The binder covered a largely helical face of the target, where a hydrophobic patch lay between charged side chains and short loops. The target was an ArnR1-like winged helix-turn-helix domain-containing protein from a Candidatus Bathyarchaeota archaeon, possibly a single domain of it, and the binder was a 117-residue nanobody.

Target sequence: MLKRYIKEIYPRAYMNKVKDNPLKIKMKLENICVAHSFFILSALKLNSNPLSIPEIAREISRLTMGKITLQDQQARGPTQTLAKRGLLREIPTYYGSRKITKYVITPLGLRYLDALERFLEALKD

Starting nanobody: QVQLAESGGGLVQPGGSLRLSCSASGGITDLYAMGWYRQAPGKQRELVASILGEYLQVTNYADSVKGRFTISRDNVEKRVYLEMNNLKPEDTAVYYCNAIHNGRDYWGQGTQVTVSS

Residues are numbered sequentially along each chain, without an antibody numbering scheme. At the start, the nanobody's CDR1 lay against target Ser42, Lys45 and Leu46. CDR2 stretched from the hydrophobic Phe38, Phe39 and Leu63 to the helix bearing Glu117, CDR3 reached Leu46 and Arg62, and the framework touched Met65. All structures and outcomes here were computed, not measured, and real binding may differ. Each candidate carried one nanobody mutation and was compared with the best design so far.

## Candidate 1: Asn102Gln

Asn102 in CDR3 only grazed target Ser48. Lengthening it to glutamine left predicted binding essentially unchanged, and the mutation was not kept. Gln102 stayed just as marginal to Ser48, so the extra reach apparently found no partner.

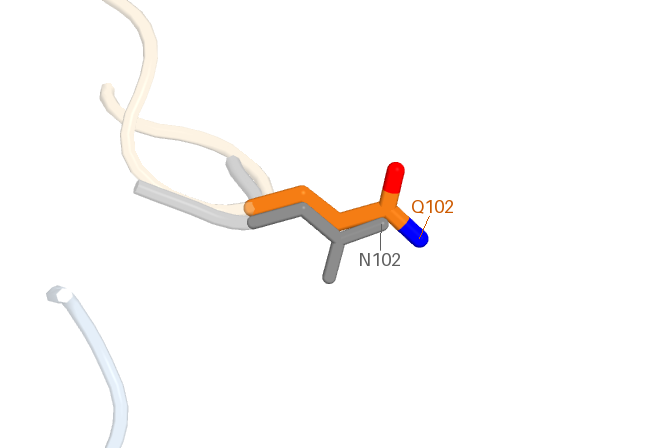
Asn102Gln, with no target residue near enough to draw; close-ups show the old side chain in gray, the new one in orange and target residues in blue. The close-ups each come from a single predicted structure, whose polar contacts are dashed; a bond that most other predictions lack is treated as absent in the text.

## Candidate 2: Ile100Trp

Ile100, also in CDR3, rested against target Arg62. The tryptophan variant was a better predicted binder and became the best design so far. Trp100 kept that contact, reached Leu46 and hydrogen-bonded to Glu59, while the backbone of nanobody Tyr61 gained a bond to target Lys67. A broad ring with a hydrogen-bond donor probably suited this mixed greasy and charged site.

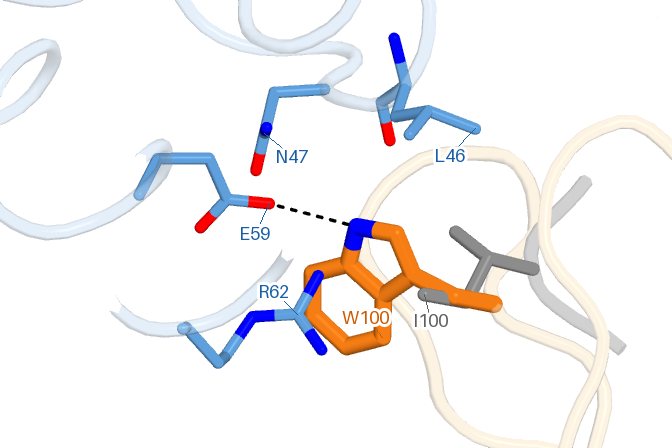
Ile100Trp with target Leu46, Asn47, Glu59 and Arg62.

## Candidate 3: Gly53Ser

Gly53 in CDR2 made only glancing contact with target Glu117. Serine here was strongly disfavored by the calculation and was dropped. No reliable pose emerged, so contacts could not explain the result. The loop may need a backbone shape or a tight fit that glycine allows.

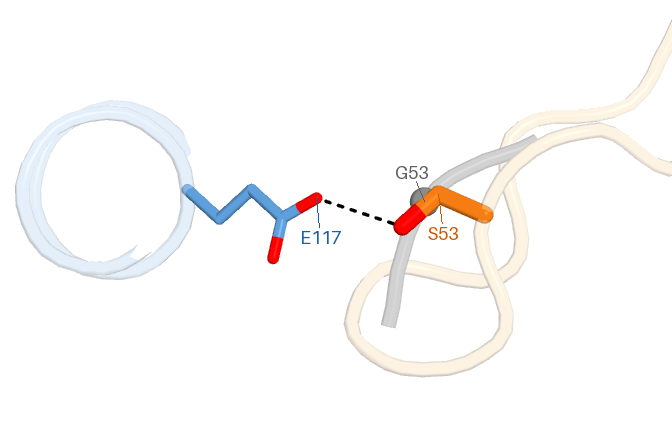
Gly53Ser near target Glu117.

## Candidate 4: Leu56Phe

Leu56 in CDR2 packed against target Phe38, Glu117, Leu120 and Glu121, and its backbone hydrogen-bonded to Glu117 and Lys124. With phenylalanine, predicted affinity was higher, and the mutation was carried forward. Phe56 kept the packing and the Glu117 bond, and now lay against Lys124 instead of bonding to it. Nanobody Tyr61 lost its bond to target Lys67. The larger ring likely filled the hydrophobic space by Phe38 and Leu120 more fully.

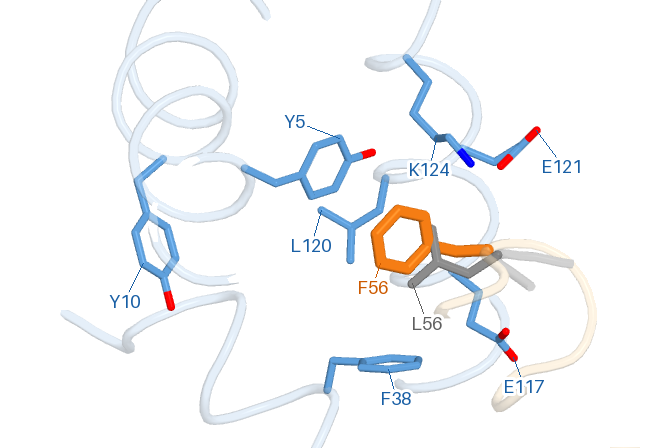
Leu56Phe with target residues including Phe38, Glu117, Leu120, Glu121 and Lys124.

## Candidate 5: Asn102His

Asn102 now brushed target Leu46 and Ser48. Histidine made no appreciable difference to predicted binding, so asparagine stayed. His102 formed a backbone-to-backbone hydrogen bond with Leu46, a contact that did not directly involve its ring and brought no evident benefit.

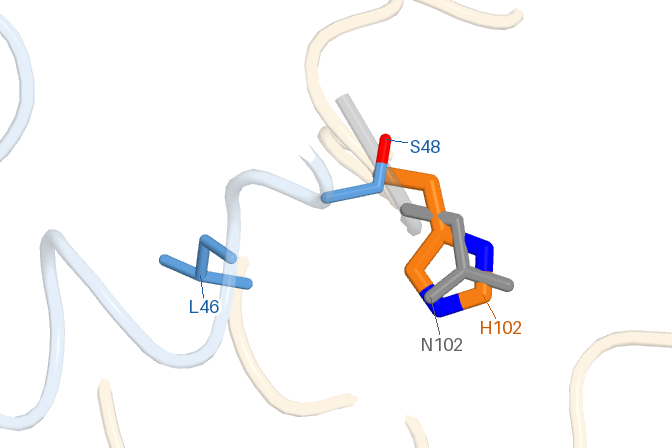
Asn102His beside target Leu46 and Ser48.

## Candidate 6: Trp100Tyr

Trp100 lay against target Leu46 and Arg62 and hydrogen-bonded to Glu59. The tyrosine variant outperformed it in silico and took over as the best design so far. Tyr100 packed against Leu46, Glu59, Arg62 and Leu63 and hydrogen-bonded to Asn47, Glu59 and Arg62, although nanobody Tyr55 stopped packing against target Asp114. Tyrosine's hydroxyl can both donate and accept hydrogen bonds, which may have matched this polar rim better than tryptophan's donor alone.

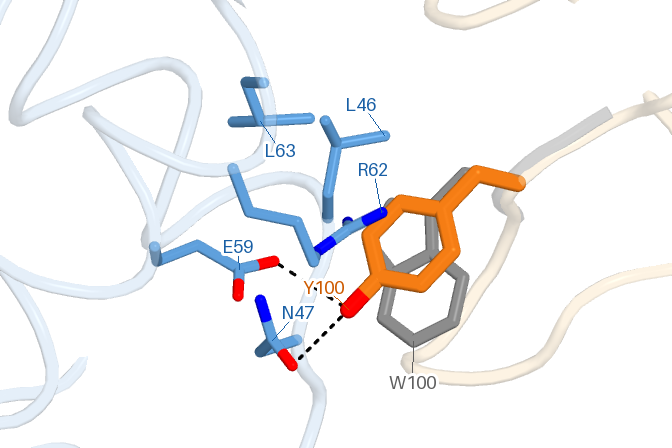
Trp100Tyr among target Leu46, Asn47, Glu59, Arg62 and Leu63.

## Candidate 7: Asn102Gln

Glutamine was tried again, now that Asn102 shared a backbone hydrogen bond with target Leu46. Predicted affinity was about the same, and the mutation was set aside. Gln102 preserved the bond, consistent with this position contributing mainly through its backbone.

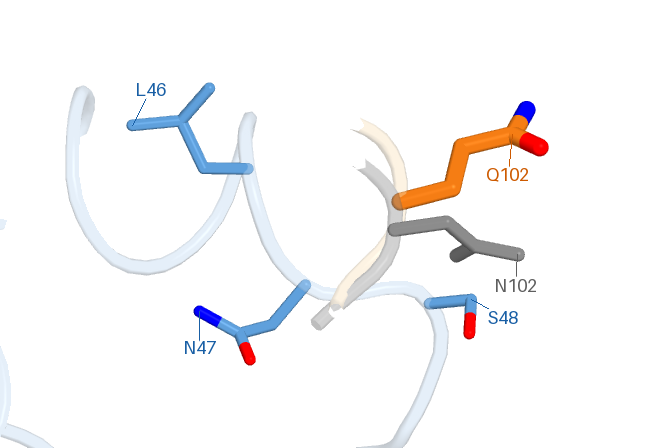
Asn102Gln next to target Leu46, Asn47 and Ser48.

## Candidate 8: Tyr100Ser

Tyr100 spanned target Leu46, Glu59, Arg62 and Leu63 and bonded to Asn47, Glu59 and Arg62. Serine, which has a hydroxyl but no ring, gave a far poorer predicted binder and was rejected. Ser100 scarcely reached Leu46 and Arg62, and the hydrogen bonds vanished. The ring seemed necessary both to fill the site and to carry the hydroxyl to its partners.

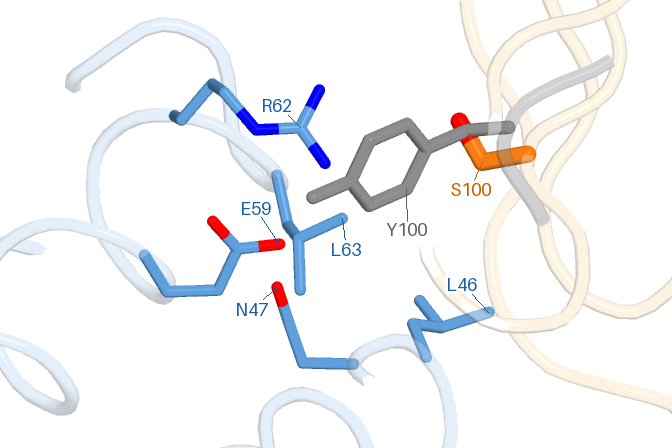
Tyr100Ser with target Leu46, Asn47, Glu59, Arg62 and Leu63.

## Candidate 9: Tyr32Gly

Tyr32 in CDR1 hydrogen-bonded to target Ser42 and packed against Ser42, Lys45, Leu46, Leu113 and Glu117. Removing its side chain sharply reduced predicted binding, and tyrosine was retained. Gly32 hardly met Leu46. Nanobody Leu52 also lost contact with target Ser42, and Tyr100 its packing on Glu59, suggesting that Tyr32 helped seat the other loops. A new salt bridge from nanobody Asp63 to target Lys67 did not compensate.

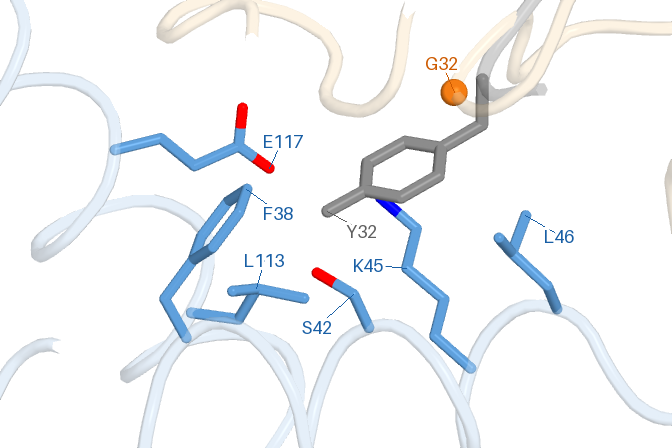
Tyr32Gly with target residues including Ser42, Lys45, Leu46, Leu113 and Glu117.

## Candidate 10: Tyr100Ile

This mutation restored the starting isoleucine in place of Tyr100, which packed between target Leu46 and Arg62 and bonded to Asn47, Glu59 and Arg62. It underperformed in silico and was not kept. Ile100 packed only against Leu46. Nanobody Asn102 lost its backbone bond to Leu46, while Asn60 gained a bond to target Tyr5. The loss was smaller than with serine, perhaps because some hydrophobic packing survived.

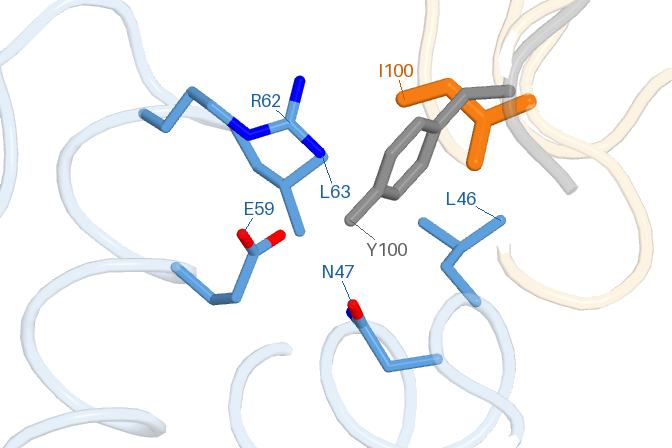
Tyr100Ile amid target Leu46, Asn47, Glu59, Arg62 and Leu63.

## Candidate 11: Leu52Pro

Leu52 in CDR2 sat on target Phe38, Phe39, Ser42 and Leu63. With proline, predicted affinity was much lower, and the candidate was discarded. The complex could not be placed with confidence. Proline is shorter and restricts the backbone, so lost packing, a distorted loop or both could have been responsible.

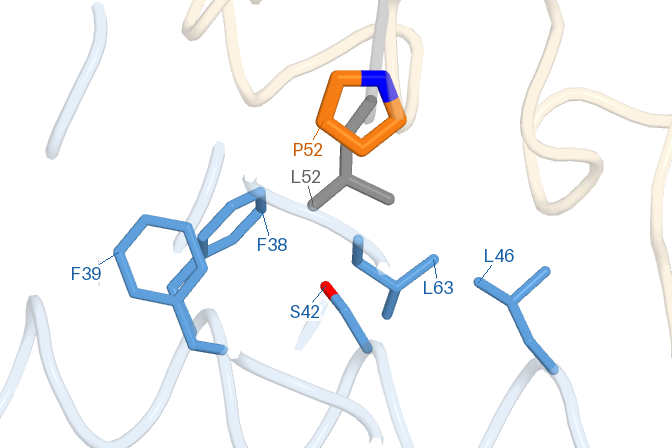
Leu52Pro, shown by superimposing the binders, with target Phe38, Phe39, Ser42, Leu46 and Leu63.

## Candidate 12: Tyr55Arg

Tyr55 in CDR2 packed against target Glu117 and Arg118, hydrogen-bonded to Arg118 and bonded to Glu117 through its backbone. Arginine performed about equally in silico and was not adopted. Arg55 kept the packing and backbone bond and formed a salt bridge with Asp114, but it placed a positive charge near Arg118. Attraction and repulsion may have canceled, although small contact shifts elsewhere complicated that reading.

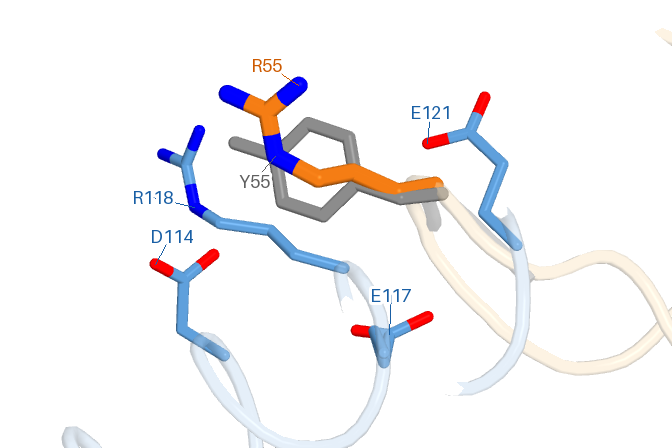
Tyr55Arg with target Asp114, Glu117, Arg118 and Glu121.

## Candidate 13: Tyr55Pro

Proline next replaced the same tyrosine, which lay along target Glu117 and Arg118. The calculation heavily disfavored it, and Tyr55 stayed. The nanobody adopted a different pose, with Pro55 against target Met27. Proline lacks a backbone NH and stiffens the loop, so it plausibly disrupted the backbone bonding to Glu117 that both tyrosine and arginine supported.

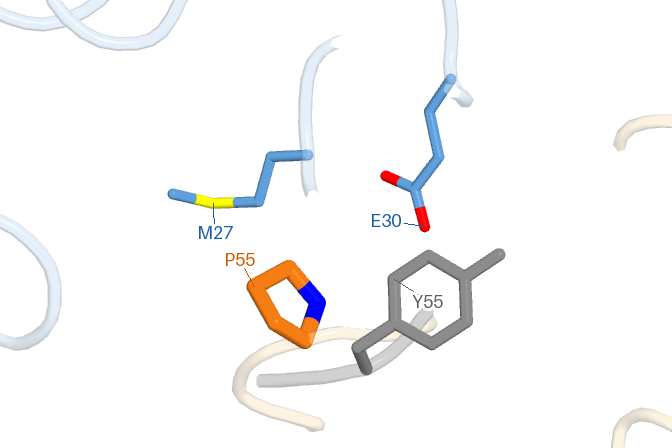
Tyr55Pro, with the binders superimposed and target Met27 and Glu30 drawn.

## Candidate 14: Tyr32Glu

Tyr32, bonded to target Ser42 and packed between Lys45, Leu46, Leu113 and Glu117, was exchanged for glutamate. Predicted binding fell steeply, and the mutation was dropped. Glu32 still packed against Lys45 and Leu46, and both it and nanobody Glu54 formed salt bridges with Lys45. However, it lost Ser42 and Leu113 and brought a negative charge near Glu117. The salt bridges apparently could not replace the ring and its hydroxyl.

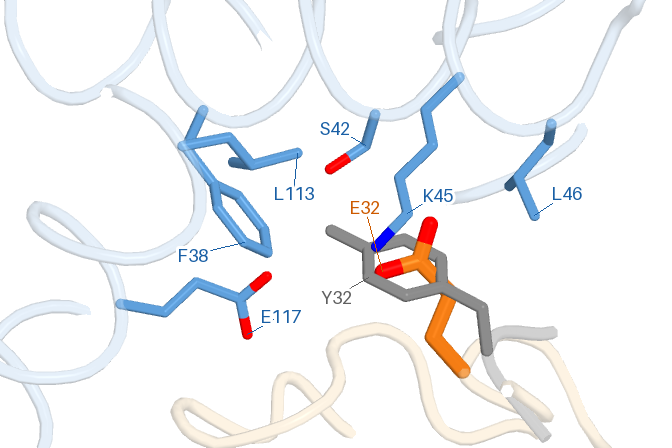
Tyr32Glu beside target Phe38, Ser42, Lys45, Leu46, Leu113 and Glu117.

## Candidate 15: Tyr32Leu

Leucine put a purely hydrophobic side chain where Tyr32 had bonded to target Ser42 and stretched from Lys45 to Glu117. It was a much poorer predicted binder and was not kept. Leu32 packed against Lys45 and Leu46 but missed Ser42, Leu113 and Glu117. New contacts elsewhere, with target Tyr5, Ile9 and Tyr10, did not offset this. Hydrophobicity without tyrosine's reach and hydroxyl seemed insufficient.

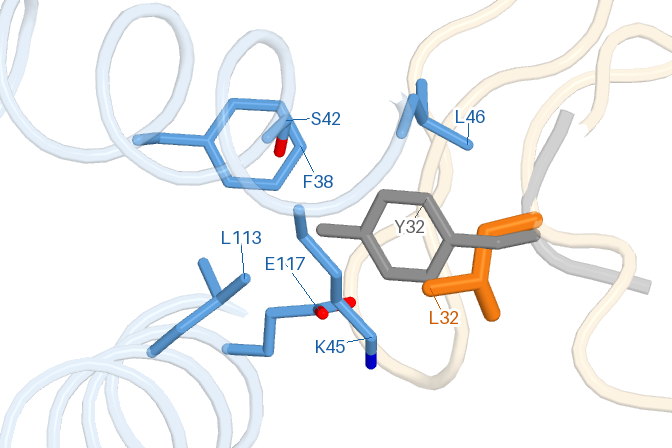
Tyr32Leu with nearby target residues, including Ser42, Lys45, Leu46 and Leu113.

## Candidate 16: Glu54Lys

Glu54 in CDR2 bonded to target Glu117 through its backbone and sat near the similarly charged Asp114. Reversing its charge left predicted affinity effectively level, so glutamate remained. Lys54 kept the backbone bond and removed the charge conflict, but formed no salt bridge. Nanobody Tyr55 regained packing on target Asp114, while Tyr100 lost its packing on Glu59. The repulsion had probably cost little.

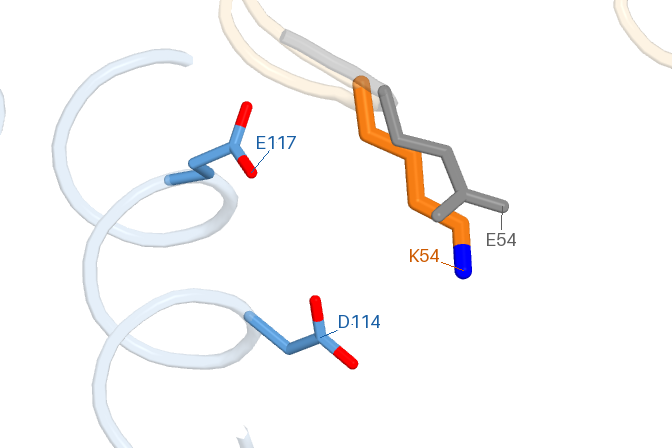
Glu54Lys near target Asp114 and Glu117.

## Candidate 17: Tyr32Asn

Asparagine offered a small polar group in place of Tyr32, with its bond to target Ser42 and its packing around Leu46 and Leu113. The variant underperformed by a wide margin in silico and was rejected. Asn32 only skimmed Lys45 and Leu46 and made no bond to Ser42. Like the other replacements here, it seemed unable to span the site.

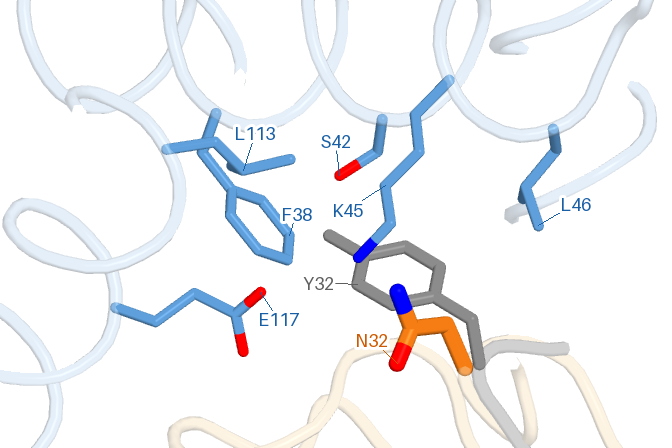
Tyr32Asn among target Phe38, Ser42, Lys45, Leu46, Leu113 and Glu117.

## Candidate 18: Ser50Asn

Ser50 in CDR2 lightly touched target Leu63 and Met65. Predicted binding was unchanged with asparagine, and serine was left in place. Asn50 hydrogen-bonded to the backbone of Leu63, but that bond may have done little more than replace bonds to water.

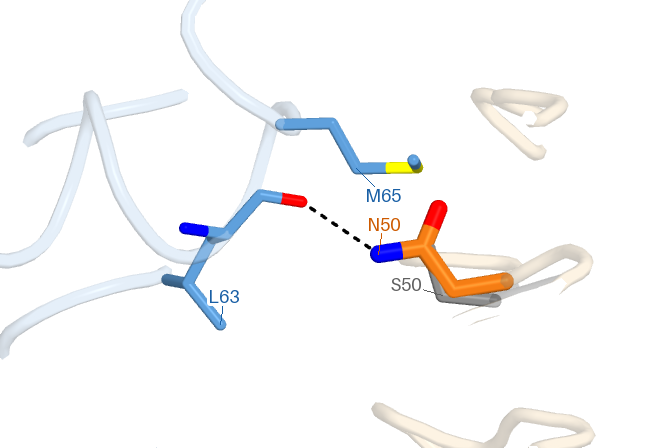
Ser50Asn next to target Leu63 and Met65.

## The resulting design and its interface

The best design overall was candidate 6, which carried Leu56Phe and Ile100Tyr, the latter reached by way of tryptophan. It was a far better predicted binder than the starting nanobody, and its interface was modelled with confidence.

Final nanobody: QVQLAESGGGLVQPGGSLRLSCSASGGITDLYAMGWYRQAPGKQRELVASILGEYFQVTNYADSVKGRFTISRDNVEKRVYLEMNNLKPEDTAVYYCNAYHNGRDYWGQGTQVTVSS

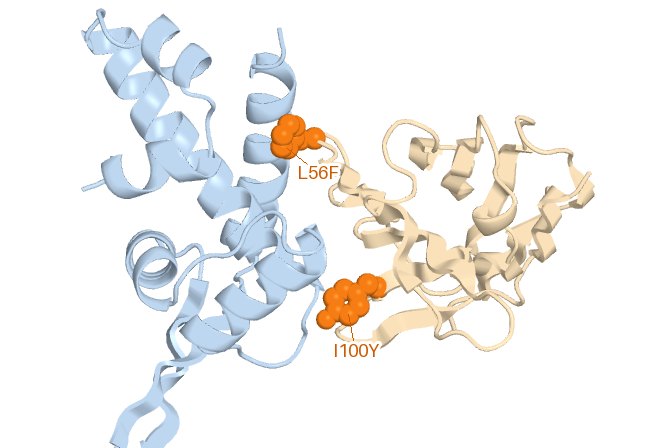
The final complex, with the target in pale blue, the nanobody in pale orange and the side chains that differ from the start as orange spheres.

The predictions favored aromatic side chains at nanobody positions 32, 56 and 100. Position 32 needed tyrosine, among the residues tried, to cover target Leu46 and Leu113 while bonding to Ser42. At 100, tyrosine was preferred to tryptophan, isoleucine and serine, apparently because it combined packing with hydrogen bonds to target Asn47, Glu59 and Arg62. At 56, phenylalanine was preferred to leucine against target Phe38 and Leu120.

The calculation also favored preserving CDR2's shape, with Leu52 on the hydrophobic patch, glycine at 53 and the backbone of residues 54 to 56 bonded to target Glu117. Positions 50, 54, 55 and 102 tolerated the polar or charged replacements tried, without predicted gain. The changes to avoid, on these predictions, were proline at 52 or 55, serine at 53, and trading either Tyr32 or Tyr100 for a smaller side chain, even one offering a salt bridge.